Designing a minibinder against an archaeal TusA family sulfurtransferase

The target was a sulfurtransferase TusA family protein from a Candidatus Bathyarchaeota archaeon.

Target sequence: MSSEISSKPHVIDVRGYSCPYPQYFTMRALRTLREDEVLEILLDNLPSLEIVQDYARKHGCKSVSAEKIGDNVWKITIRK

Starting minibinder: SLSPEDREEFKAMLAEKVRELGDEEMREQFMRHYGVDEEEFEEVIDAFDAVLEVDGDDEEFEEAMENAERIMSKLYKRRQELEEAQ

All structures and effects on binding described here were computed, not measured.

The first step, S1G/Y34F, removed hydroxyl groups from the binder's N-terminus and helix 2. The starting design had no reliable placement on the target, so neither old residue had known contacts. Computed binding was about unchanged. The variant could not be placed either, and the starting design remained the baseline, the best design so far.

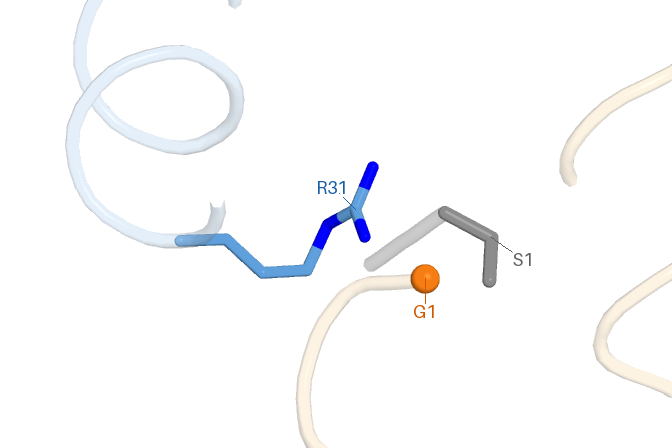
S1G near target R31, with the old side chain in gray, the new one in orange and target residues in blue. Only one of the repeated predictions is pictured each time, with dashes for its possible hydrogen bonds; only those that persist from model to model count as bonds in the text.

S1F/Y76F put phenylalanine at the N-terminus and in helix 4, again replacing residues with no assignable contacts. The predicted effect was neutral. The binding mode was still uncertain, and the pair was dropped.

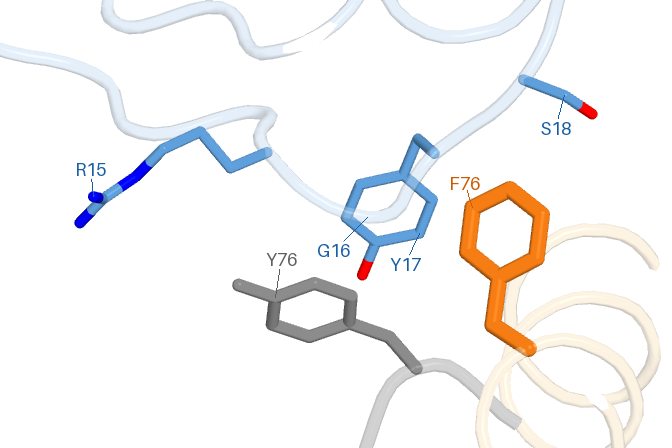
Y76F with target R15, G16, Y17 and S18.

F10Y/Y76E added a hydroxyl in helix 1 and an acid in helix 4 of the same unplaced binder. This was computed to be unfavorable. With no dependable model of either complex, contacts could not explain the result.

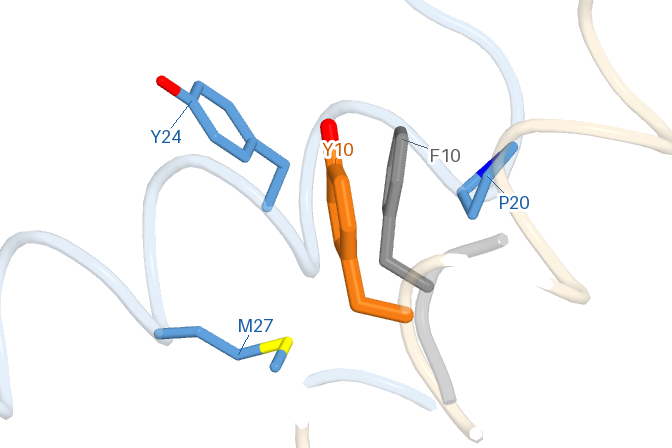
F10Y with target P20, Y24 and M27.

M72P replaced a helix 4 methionine whose partners were likewise unknown. Predicted affinity increased, and the variant became the baseline. The binder now had a credible placement, with P72 against target Y21. Proline can pack well on aromatic rings, but it also disturbs helices, so the gain may have come from a change in local shape.

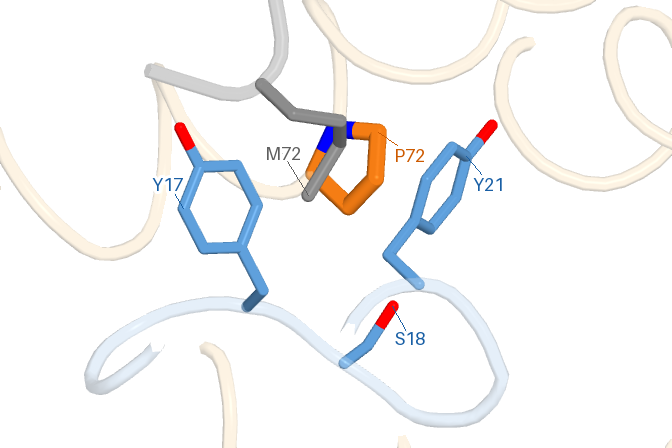
M72P with target Y17, S18 and Y21.

In helix 4, F61M exchanged a ring that grazed target Y24 for a flexible side chain. The calculation showed no real preference, and F61 was kept. Methionine made no lasting contact, suggesting that the original touch had contributed little.

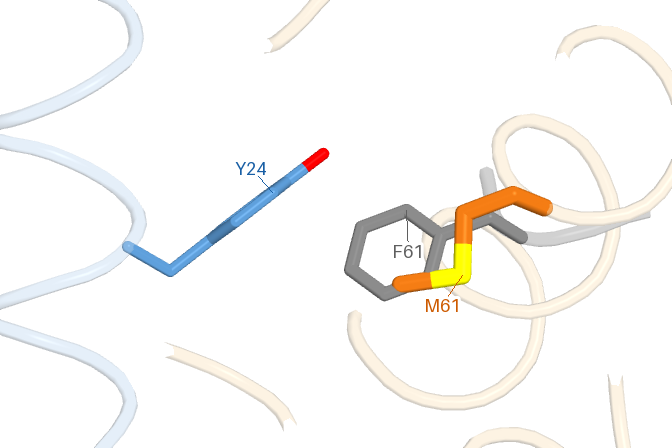
F61M beside target Y24.

The next step was F30L/E69H. In helix 2, F30 only brushed target S18, while E69 in helix 4 lay against target F25. Computed binding went down, and the pair was discarded. The binder no longer had a reliable placement, and the loss could not be assigned to either substitution.

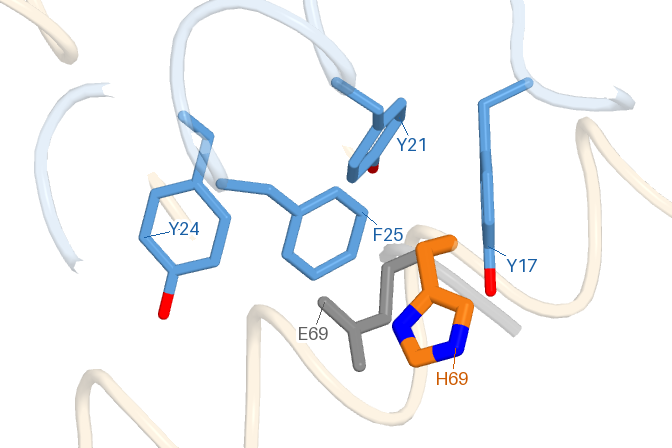
E69H with target Y17, Y21, Y24 and F25.

P72E put an acid in place of the proline resting on target Y21. Predicted affinity stayed about level, so the baseline kept proline. Glutamate packed against target Y17 and Y21 and hydrogen bonded to S18, including its backbone. The cost of taking a charged group out of water may have offset those bonds.

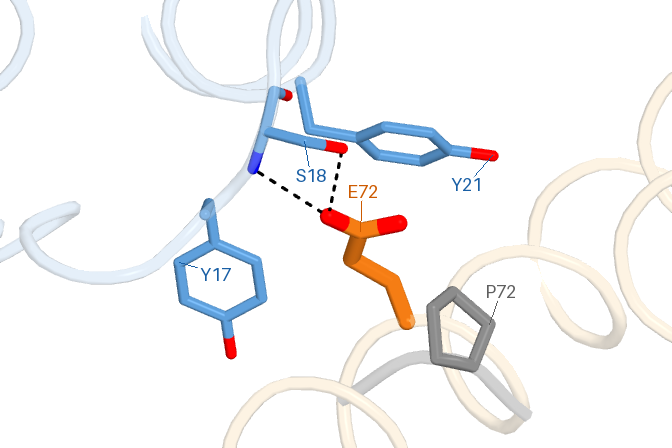
P72E with target Y17, S18 and Y21, the old binder superimposed on the new pose.

L2F/D6E/K17R enlarged residues in the N-terminal loop and helix 1. L2 had packed against target Y24, M27 and R28, D6 had contacted and hydrogen bonded to target Y55, and K17 had skimmed target C19. The net predicted effect was negligible, and none was retained. F2 exchanged R28 for R31, E6 left Y55 for packing on M27 and a salt bridge with R31, and R17 hydrogen bonded to target S18. Binder F10 and Y34 gained contacts while E9 and F48 lost some, so the gains and losses probably balanced.

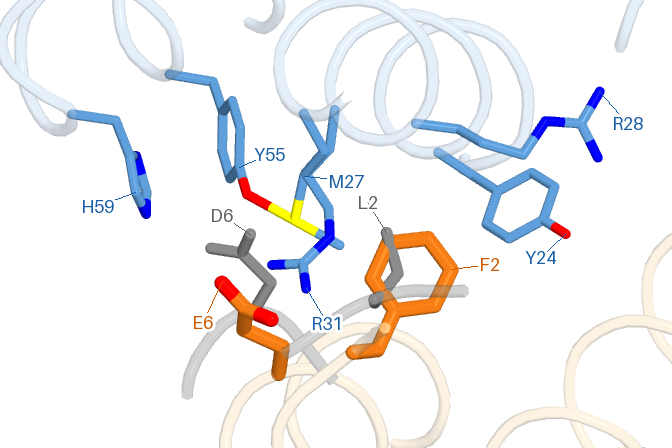
L2F/D6E with target Y24, M27, R28, R31, Y55 and H59.

Y76R/Q80L altered the later turns of helix 4, where Y76 lay on target G16 and Q80 had no persistent partner. The pair was strongly favored by the calculation and became the baseline. R76 formed a salt bridge with target D13, hydrogen bonded to the backbone of D13 and R15, and packed along G16 and Y17. L80 only grazed target R15 and G16. Elsewhere, binder F10 reached target Y21 and D6 reached M27, although binder E83 came near the similarly charged target D44. Arginine seemed the likelier contributor, since its long, positive side chain can serve an acid and backbone carbonyls at once, but the substitutions were not tested separately.

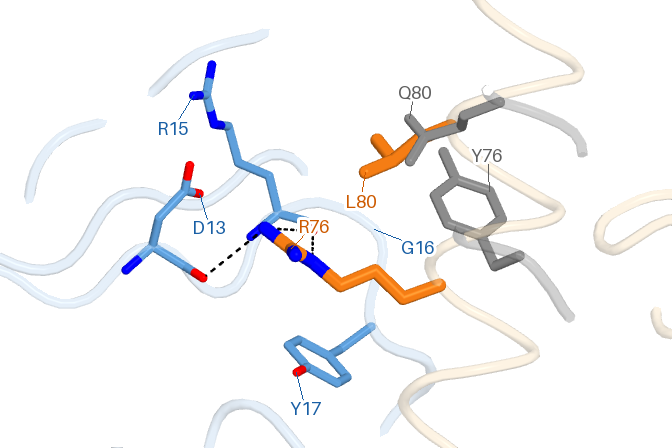
Y76R/Q80L with target D13, R15, G16 and Y17, the old binder superimposed on the new pose.

M13I changed a helix 1 methionine that nestled against target P20, Q23 and I51. Predicted affinity decreased sharply, and methionine stayed. Isoleucine touched the same residues, but binder F10 lost its contact with target Y21. A side chain that branches next to the backbone may have fitted this site less well than flexible methionine, shifting the neighboring packing.

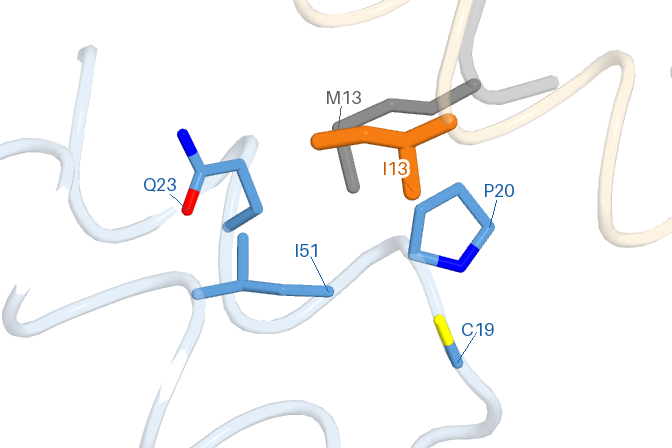
M13I with target C19, P20, Q23 and I51.

E53S/R76Y combined a substitution in helix 3, where E53 had no regular target contact, with a return to tyrosine at the arginine that engaged target D13 and the adjoining loop. The predicted effect was strongly negative, and the baseline stood. Y76 packed on target R15 and G16 without the salt bridge or backbone hydrogen bonds, and binder F10 moved from target Y21 to M27. Since S53 stayed clear of the target and L80 was still present, this supported R76 as the main source of the earlier gain.

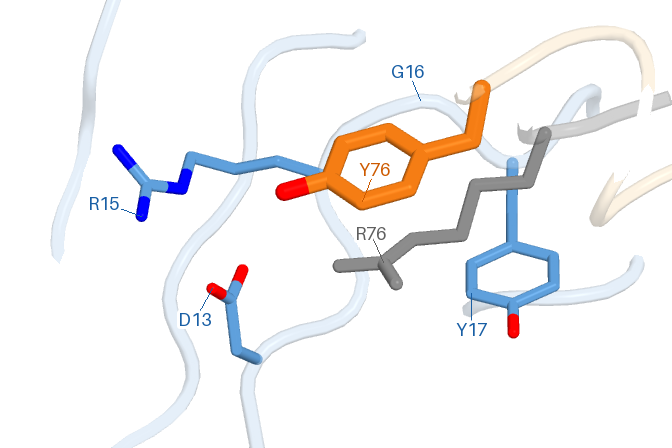
R76Y with target D13, R15, G16 and Y17.

F30H made a more polar ring of the helix 2 phenylalanine that lightly touched target S18. It was computed to be highly unfavorable and was dropped. Histidine made the same faint contact, but the interface rearranged around it. Binder F10 lost target Y21 and D6 lost M27, while new contacts included a salt bridge from binder R79 to target D44. F30 may have supported the binder's own helix packing, which would make it important despite so little target contact.

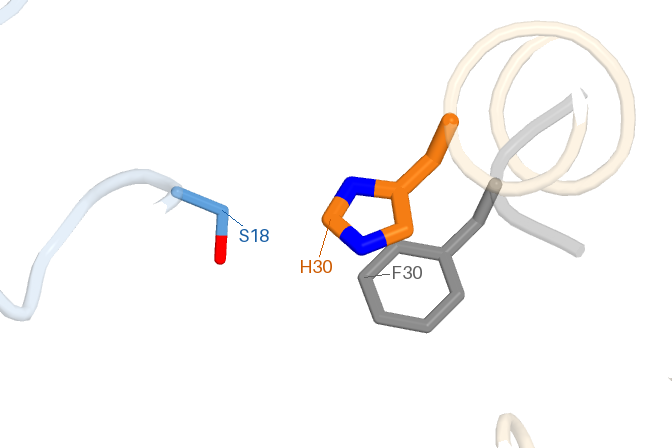
F30H beside target S18.

M13F/K17Q returned to helix 1, replacing the methionine on target P20, Q23 and I51 and the lysine at the edge of target C19. Computed binding fell steeply, so both original residues remained. F13 touched C19, P20 and Q23 but not I51, and Q17 only skimmed C19 and P20. Despite new hydrogen bonds elsewhere, binder D6, E9 and F10 lost packing on target Y55, M27 and Y21, respectively. A rigid ring may have fitted poorly where methionine could bend, though K17Q could also have contributed.

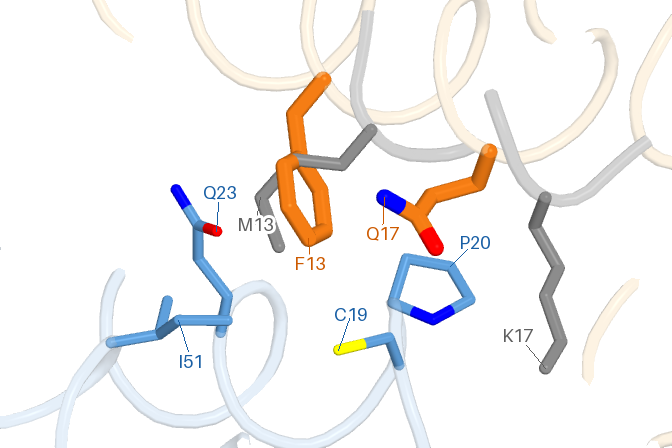
M13F/K17Q with target C19, P20, Q23 and I51.

In E5K/E9A/K17G, all within helix 1, the old residues were E5, just within reach of target K58, E9, packed on target M27, and K17, grazing target C19. The calculation strongly disfavored the set, and it was not kept. The variant could not be placed with confidence. Possible causes were repulsion between K5 and target K58, lost packing at position 9 and a helix weakened by glycine.

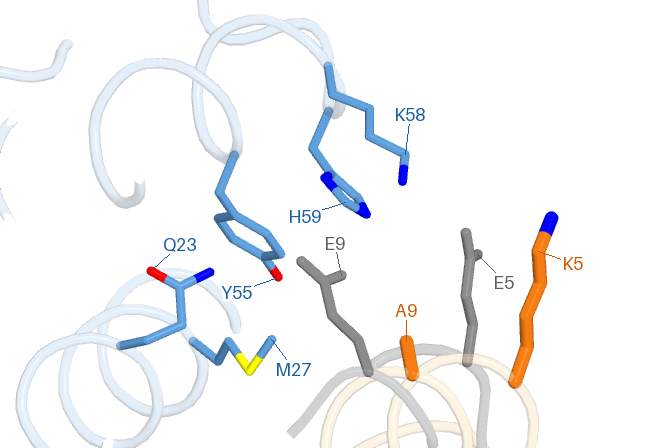
E9A/E5K with target Q23, M27, Y55, K58 and H59, the variant superimposed on the earlier design's pose.

P72M/K74R/E84A restored the original methionine where proline now lay against target Y17 and Y21, and changed K74 and E84, helix 4 residues with no stable target contact. Computed binding went up, and the whole set entered the baseline. M72 kept both tyrosine contacts, while R74 and A84 stayed off the target. Binder K17 gained packing on target P20 and Y34 a hydrogen bond to the G16 backbone, though L2 lost target R28. Proline had helped the starting design, but with R76 in place a residue better suited to a helix may have served as well or better. No single substitution could be credited.

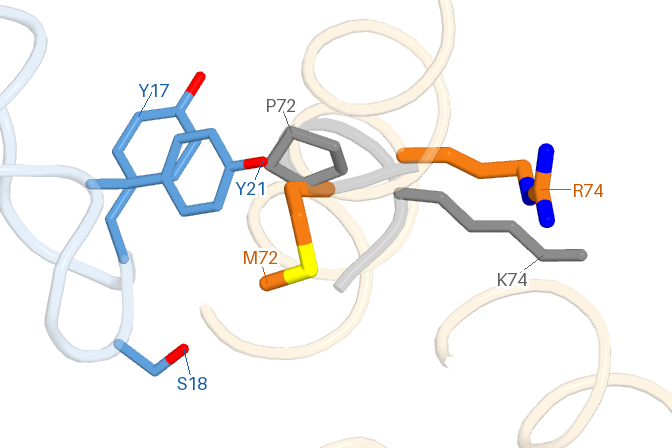
P72M/K74R with target Y17, S18 and Y21.

The following step was F10I/L14E/L80S. In helix 1, F10 sat against target P20, Y21 and Y24 and L14 against P20, while L80 in helix 4 brushed target R15 and G16. Predicted affinity decreased greatly, leaving the baseline as it was. I10 touched P20, Q23, Y24 and M27 but missed Y21, E14 put a charge against P20, and S80 fell out of contact. Binder M13 also lost target I51, and Y34 lost its hydrogen bonds to the target backbone. Removing a ring and adding an acid probably both suited this nonpolar patch poorly, although their effects could not be separated.

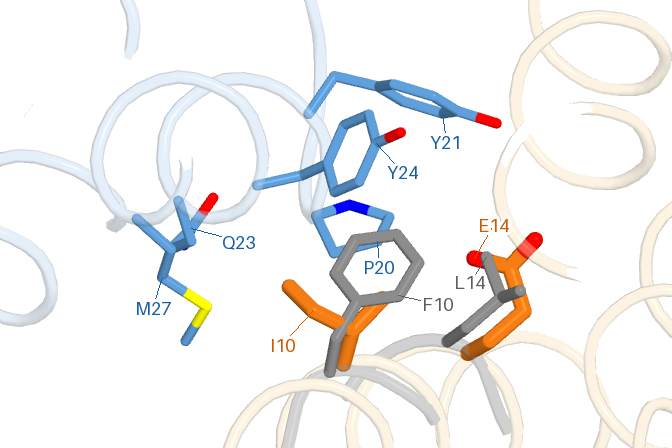
F10I/L14E with target P20, Y21, Q23, Y24 and M27.

E9L/H33Y replaced the helix 1 glutamate lying on target M27 and a helix 2 histidine with no consistent partner. The predicted effect was positive, and the pair was carried forward. L9 packed against both M27 and Y55 of the target, Y33 lightly touched target G16 and D44, and binder Y34 gained a hydrogen bond to S18. Leucine plausibly matched the methionine and aromatic ring better than an acid had, but Y33 may have shared in the gain.

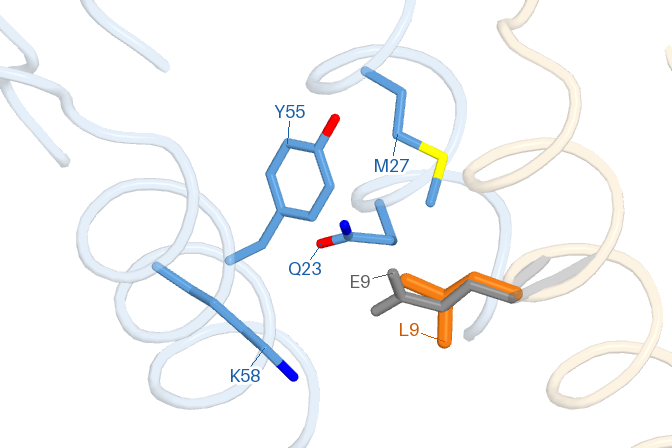
E9L with target Q23, M27, Y55 and K58.

That variant was the best design overall. It differed from the start by E9L/H33Y/K74R/Y76R/Q80L/E84A, had a confidently modelled interface and was predicted to bind far better.

Final minibinder: SLSPEDRELFKAMLAEKVRELGDEEMREQFMRYYGVDEEEFEEVIDAFDAVLEVDGDDEEFEEAMENAERIMSRLRKRRLELEAAQ

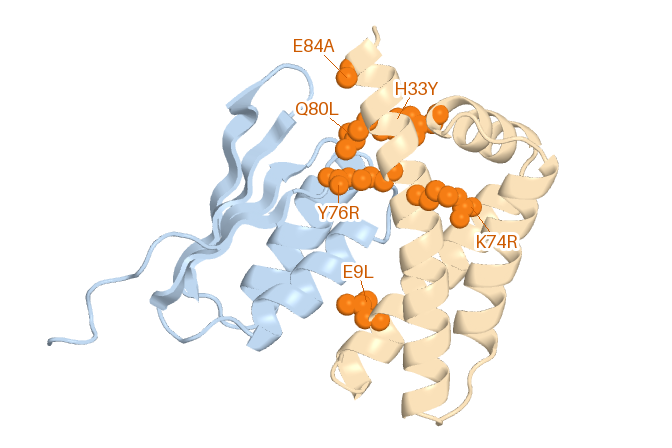
The whole final complex, with the target in pale blue, the binder in pale orange and side chains that differ from the start as orange spheres.

The predictions favored a binder that covered the target's nonpolar surface with helix 1. That meant an aromatic F10 against target P20, Y21 and Y24, a flexible, unbranched M13 against P20, Q23 and I51, and leucines at position 14 on P20 and position 9 on M27 and Y55. Binder L2, F48 and M65 extended the packing over target Y21, Y24 and M27. Position 72, beside target Y17 and Y21, was more tolerant, accommodating methionine, proline or glutamate depending on the background.

Along the target's loop, the predictions favored polar groups that could reach the backbone, above all binder R76, which also paired with target D13. Binder Y34 hydrogen bonded to target G16 and S18, while elsewhere D6 bonded to target Y55 and E69 formed a salt bridge with R28. Binder E83 remained close to the like charge of target D44, and no substitution there was tested.

The clearest things to avoid were isoleucine at position 13 and histidine at position 30, each strongly disfavored on its own. Combinations that removed R76, replaced F10 and L14, put a ring at position 13 or trimmed helix 1 side chains to alanine and glycine were also predicted to bind much more weakly. New hydrogen bonds and salt bridges did not bring a computed gain when they came at the cost of the central packing.